# Tuning a minibinder against a Streptomyces protein

The target is a carboxymuconolactone decarboxylase family protein from Streptomyces.

Target sequence: MSGNLSARTAAAVALLKESPETLDGFLKLSAIFESTTLDPHSRETVILTVAERSQCHLCVDMHEGKMAALGPAPDPERLAAVRAFTLRVLAASGAVSDEDLADFAKAGYTRRNALEVVLGVGTYTLSTFANRLTRAA

Starting minibinder: QSYDELERRVLEALREFGASEETLRAARRFIDFVRENLPAELPRADSPEARRVRRRAFAVVPELDYKASFLILIDLQ

Computed backbone of the complex, before any changes:
């Protein structure tokens, strides 16, 4: 018998209560990521890229909504560059090429921004893995 | 099954996690938006209409925190 809404909620709450440290860590990291020098559209682009790559549909629905709340991006080509860089970071486990770094810089992002992308990748890999784990339970 | 049951379960879970009154109000606003924009019975979570309404709900309640968002989405799945 497939679980009903109450059963899935109870299971998710129980799993989150097993490690309050995991939830606390994520909330602290997400607050830090939100204070970075990446603009809000760039931050949401990093998050969506991770969520889509991890196939976390819950995360995608949430952050598509948050992106929509920001309104139209003033520079969509710049966002394409941060998406591409984020995909490179994910694919290479951080070991991106000199060309990847040069392309990111050409779009107007700094070396500081590259590290902030890594922060976002780590933060939202944590949350998407946790989301997927609790749904598997 | 009903939006009233969804609201009760989500608010109860949030209180167990020590959520602020502001978070509880945001969660209620989110669920109210979904209730007002979808059929009286909760649709399948993967329907295109349900996904569109959820995305709009996140856009109009941007103050909803991550924990509350997670609990609501699980119940809507």
């Amino acid at each position: 018998m497939s679980g009903n809404l109450s059963a899935r909620t109870a299971a998710a709450v129980a799993l989150l209560k097993e490690s309050p440290e995991t939830l606390d860590g994520f909330l602290k990291l997400s607050a830090i990521f939100e204070s970075t020098t990446l603009d809000p559209h760039s931050r949401e682009t990093v998050i969506l890229t991770v969520a889509e790559r991890s196939q976390c549909h819950l995360c995608v629905d949430m952050h598509e909504g948050k992106m929509a709340a920001l309104g139209p991006a003033p520079d969509p080509e710049r966002l394409a560059a941060v998406r591409a860089f984020t995909l490179r970071v994910l694919a290479a486990s951080g070991a991106v090429s000199d060309e990847d770094l040069a392309d990111f810089a050409k779009a107007g992002y700094t070396r500081r921004n590259a590290l902030e992308v890594v922060l976002g990748v780590g933060t939202y890999t944590l949350s998407t893995f946790a989301n997927r784990l609790t749904r598997a339970a | 099954q009903s939006y009233d049951e969804l609201e009760r379960r989500v608010l109860e879970a949030l209180r167990e996690f020590g959520a602020s009154e502001e978070t509880l109000r945001a969660a209620r606003r989110f669920i109210d938006f979904v209730r007002e924009n979808l059929p009286a019975e909760l649709p399948r979570a993967d329907s295109p209409e349900a996904r569109r309404v959820r995305r709009r709900a996140f856009a109009v309640v941007p103050e909803l925190d991550y924990k509350a968002s997670f609990l609501i989405l699980i119940d809507l799945q």

All structures and effects described here are computed, and none has been measured by experiment.

## 1. F58L/L71I

With F58L/L71I in place, the target is predicted to be engaged worse than by the starting design. Neither version docks convincingly, so contacts cannot explain the drop. The starting sequence remains the working design.

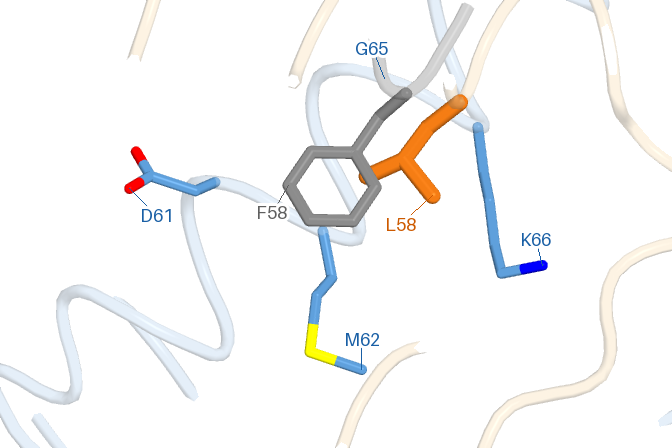
F58L near target D61, M62, G65 and K66, with the old side chain gray, the new one orange and target residues blue. In every panel, a dashed line is a polar contact in that particular model; only those that persist from model to model count as bonds in the text.

## 2. D46N

When D46N is introduced, predicted binding holds about steady. The swap removes a negative charge from a binder loop, but the binder's placement stays uncertain. It is not kept.

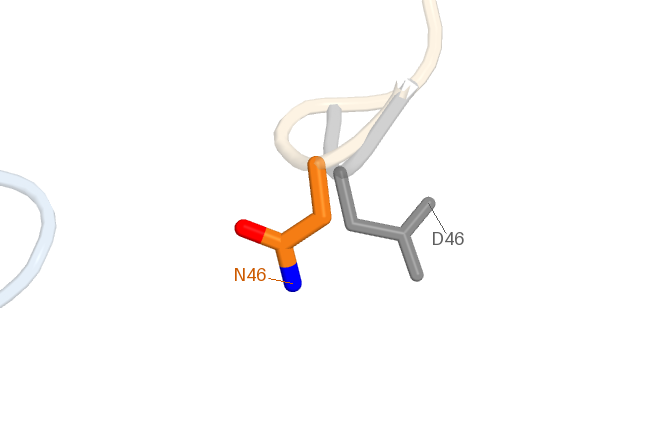
D46N, with no target residue close enough to draw.

## 3. D75V

For the D75V mutant, predicted binding strength grows sharply. The binder now docks credibly, with V75 in helix 4 resting against target T9. Valine probably suits threonine's methyl group better than aspartate, whose charge is costly to bury. This becomes the working design.

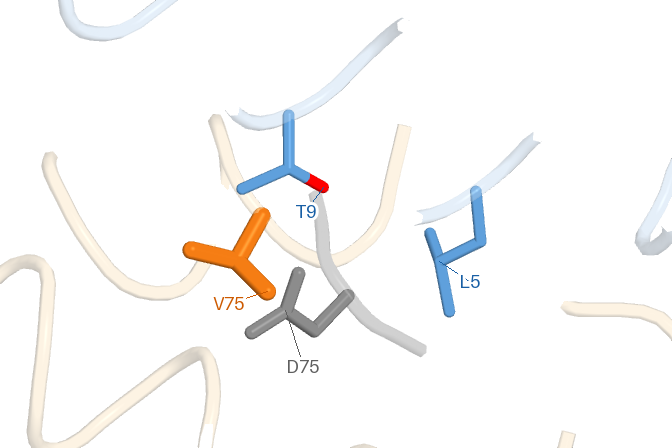
D75V near target L5 and T9.

## 4. R44K

The predicted effect of R44K is roughly neutral. Both side chains are positive, and neither makes lasting contact with the target from this loop. R44 stays.

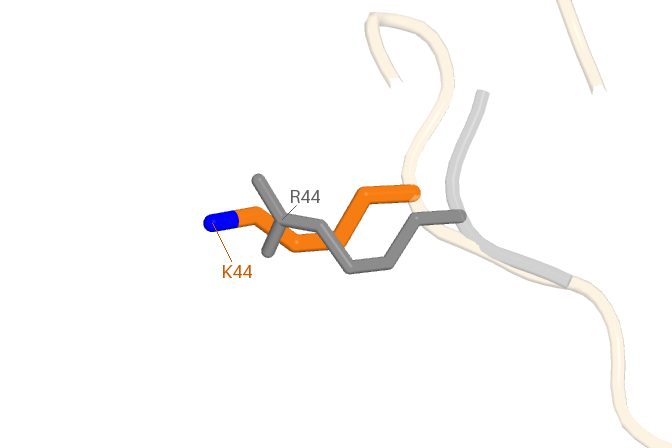
R44K, with no target residue within drawing range.

## 5. R51K

With R51K in place, the target is predicted to be engaged less well. R51 in helix 3 lies against target H57 and forms a salt bridge with target D61. Lysine merely touches D61, suggesting that arginine's reach and flat tip matter as well as its charge. R51 stays.

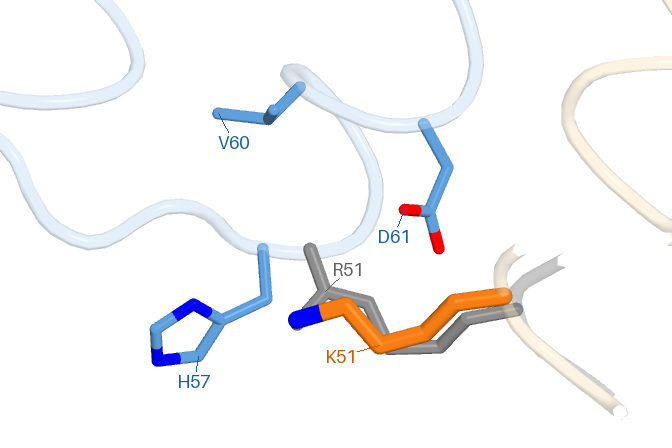
R51K near target H57, V60 and D61.

## 6. L64D/Y66R

When L64D/Y66R is introduced, predicted binding declines steeply. The binder's loop residue 64 loses its faint contact with target K66, while its position 66 in helix 4 leaves target H63 and K66 for S30, A31 and E34. Despite a new hydrogen bond to target S30, other contacts slip, and binder E63 nears the like-charged target E44. Neither swap can be blamed alone, and both are dropped.

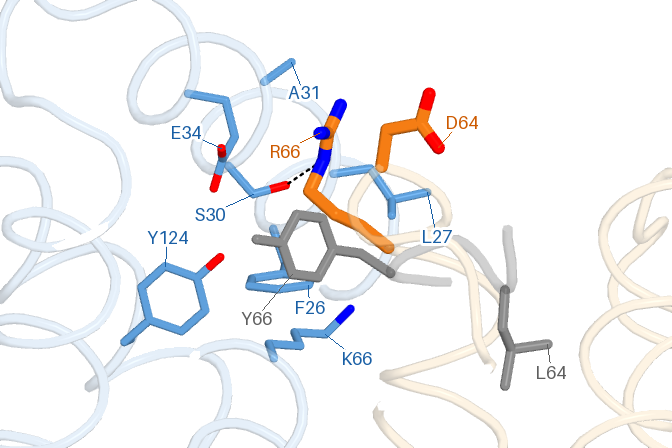
L64D/Y66R near target S30, A31, E34 and K66.

## 7. E16P

For the E16P mutant, predicted binding strength shrinks. The salt bridge from binder E16 to target K17 disappears, as does the contact of binder I74 with target T134. Proline, lacking a backbone NH, may also distort helix 1. E16 stays.

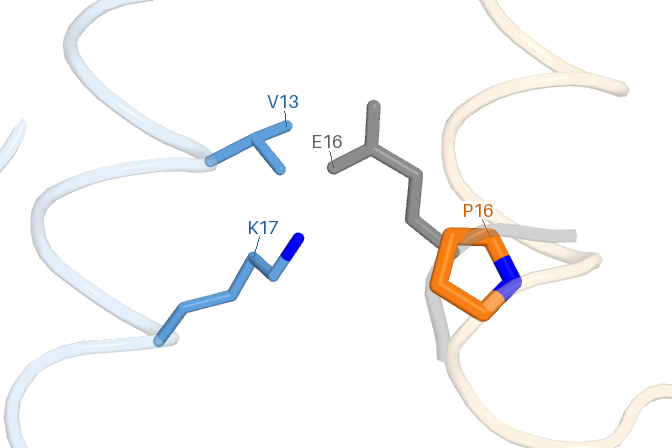
E16P near target V13 and K17.

## 8. R9Q

The predicted effect of R9Q is favorable. In helix 1, arginine touches target S6 and T9 and hydrogen-bonds to S6, whereas glutamine touches and bonds to T9. Binder Y66 also gains contact with target S30 and a hydrogen bond to target Y124, though binder I74 leaves target A12. The shorter, neutral side chain may let the binder settle better. R9Q joins the working design.

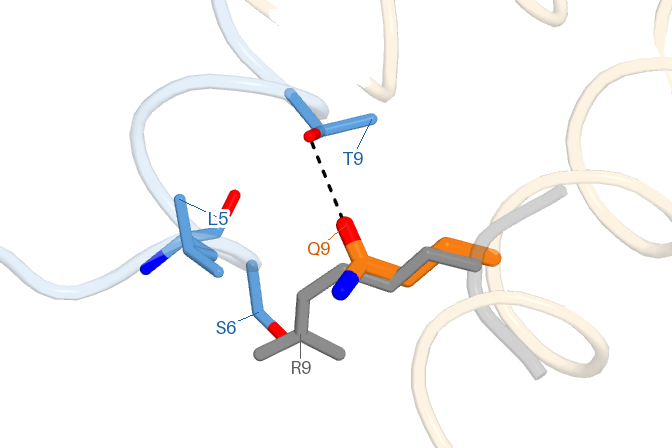
R9Q near target L5, S6 and T9.

## 9. R51G/I74P

With R51G/I74P in place, the target is predicted to be engaged far worse. Glycine gives up target H57 and the salt bridge to target D61, while proline trades target N131 and T134 for A12. Both residues tend to destabilize helices, so either could be responsible. Neither is kept.

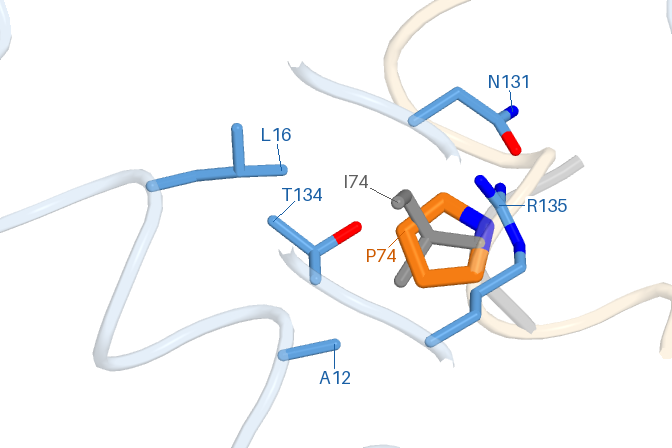
I74P near target A12, N131 and T134.

## 10. R55Y

When R55Y is introduced, predicted binding declines. R55 in helix 3 forms salt bridges with target D61 and E64. Tyrosine lies along target E64, G65 and A68, but that contact apparently cannot replace charge pairing on this acidic patch. R55 stays.

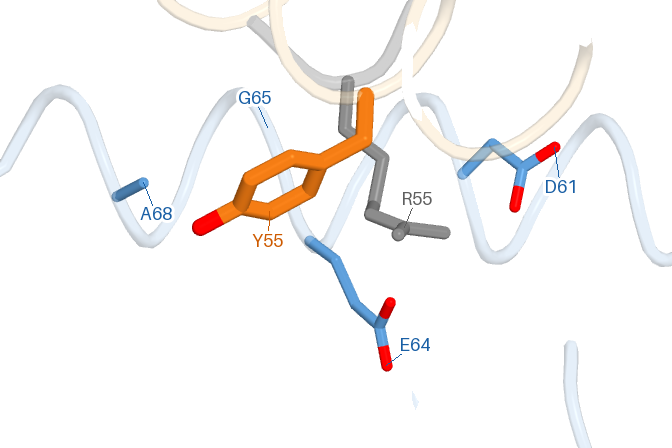
R55Y near target D61, E64, G65 and A68.

## 11. F17L

For the F17L mutant, predicted binding strength shrinks greatly. F17 in helix 1 nestles among target V13, L16, K17 and L23. Leucine no longer reaches L23, and the binder shifts, losing helix 3 contacts with target L58 and D61. Being hydrophobic seems insufficient without the ring's size. F17 stays.

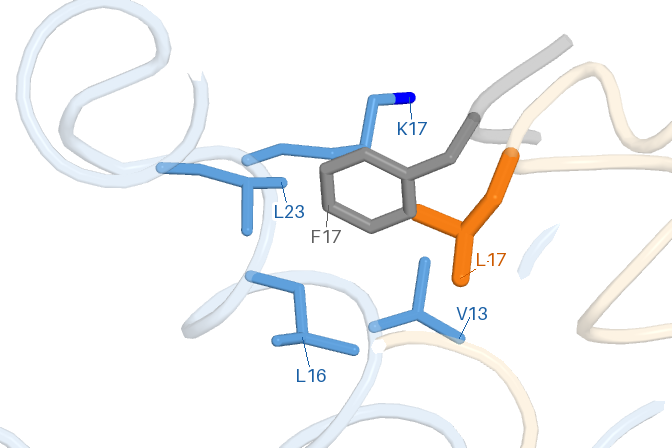
F17L near target V13, L16, K17 and L23.

## 12. F58N

The predicted effect of F58N is strongly detrimental. F58 in helix 3 covers target D61 and M62, and with asparagine the binder no longer docks reliably. A small polar group is probably a poor partner for methionine. The swap is dropped.

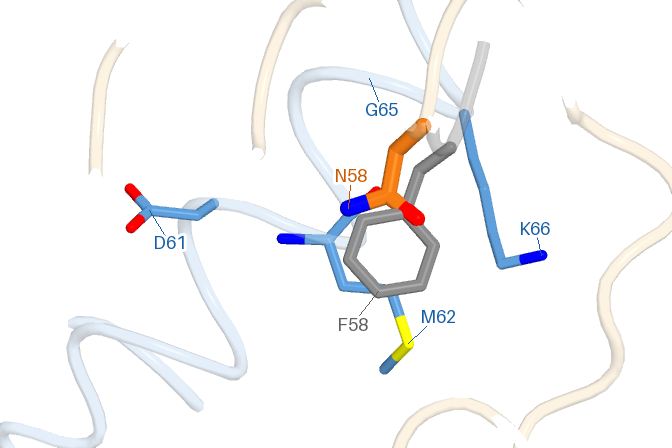
F58N near target D61, M62, G65 and K66.

## 13. F17R

With F17R in place, the target is predicted to be engaged much worse. Arginine reaches target L23 but loses V13, L16 and K17, and hydrogen bonds to target S6 and Y124 vanish elsewhere. Like leucine, it seems unable to fill this largely nonpolar site as the ring does. F17 stays.

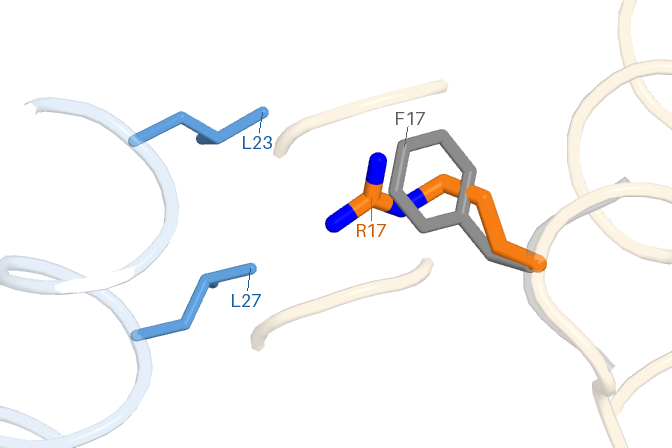
F17R near target L23 and L27, with the old binder laid onto the new pose.

## 14. F58P

When F58P is introduced, predicted binding declines. Proline touches target G65 and K66 instead of D61 and M62, and binder A59 and Y66 lose contacts. Uncovering the methionine and straining helix 3 are both plausible costs. F58 stays.

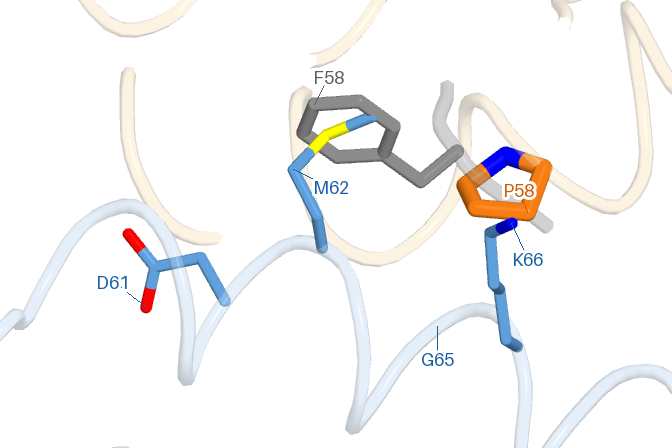
F58P near target D61, M62, G65 and K66.

## 15. A59L

For the A59L mutant, predicted binding strength shrinks. A59 in helix 3 sits against target G65, whereas leucine reaches target A68 and A69. Binder Y66 changes hydrogen-bond partner from target Y124 to H63, and binder S69 leaves target M62. The added bulk may disturb a close fit between helices. A59 stays.

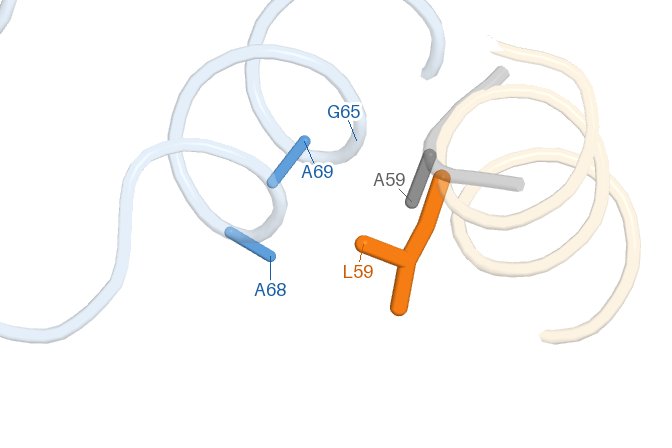
A59L near target G65, A68 and A69.

## 16. D46N/Y66F

The predicted effect of D46N/Y66F is favorable. Binder N46 grazes target H57, where aspartate made no lasting contact. Binder F66 gives up the hydrogen bond to target Y124 and contact with H63 and K66, but keeps touching F26, S30 and Y124 and adds L27 and M62.

A plain ring may suit these greasy surroundings better. However, D46N was tested alone only before the binder docked reliably, so credit cannot be divided. Both swaps enter the working design.

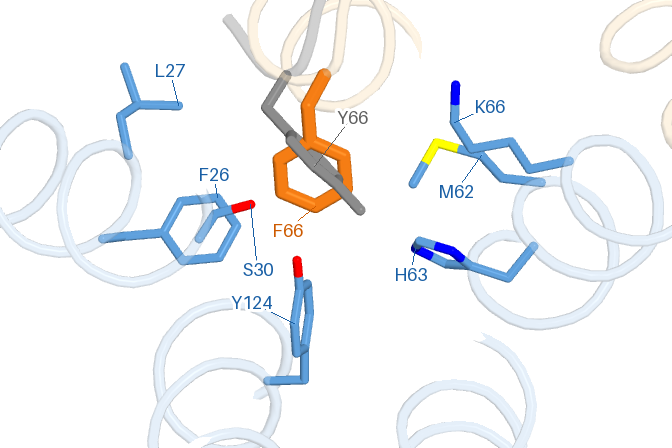
Y66F near target F26, L27, S30, M62 and Y124.

## 17. I74R

When I74R is introduced, predicted binding falls steeply. I74 in helix 4 fits against target L16 and N131, while arginine moves to target A12 and A136. Binder F17 and R54 lose contacts too. A long, charged side chain probably fits poorly where a compact hydrophobic one sat. I74 stays.

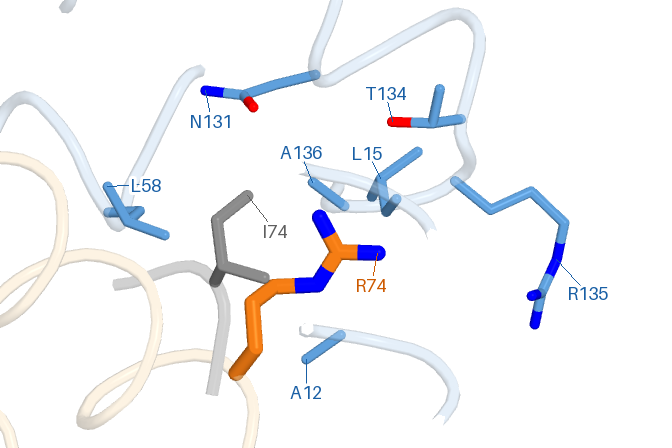
I74R near target A12, N131, T134 and A136.

## The final design

The best design carries R9Q/D46N/Y66F/D75V. It has a confidently modelled interface and is predicted to bind far better than the start.

Final sequence: QSYDELERQVLEALREFGASEETLRAARRFIDFVRENLPAELPRANSPEARRVRRRAFAVVPELDFKASFLILIVLQ

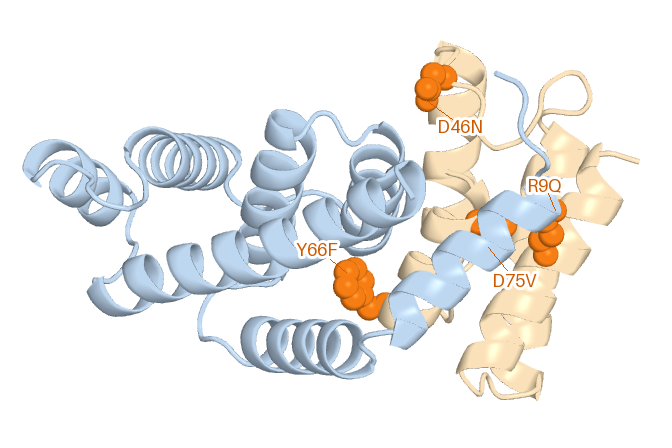
The final complex, with the target pale blue, the binder pale orange and side chains that differ from the start as orange spheres.

## What this target wants

The predictions favor a hydrophobic center. Binder F17 meets target V13, L16 and L23, binder F58 covers target M62 and G65, and binder F66 meets target F26, L27, M62 and Y124. Binder I74 adds compact contact with target L16, and small A59 fits against target G65. Binder F70 and L73 extend this surface, though neither was varied.

Around that center, the models favor matched charges and hydrogen bonds. Binder R51, R54 and R55 pair with target D61 and E64, binder E16 with target K17, and neutral Q9 with target S6 and T9. Valine is strongly favored over aspartate at binder position 75, although it makes no steady contact in the final model.

The predictions argue against replacing the rings at binder positions 17 and 58, placing arginine at 17 or 74, adding bulk at 59, putting proline in the interface helices, or giving up salt bridges, even for a swap as mild as arginine to lysine.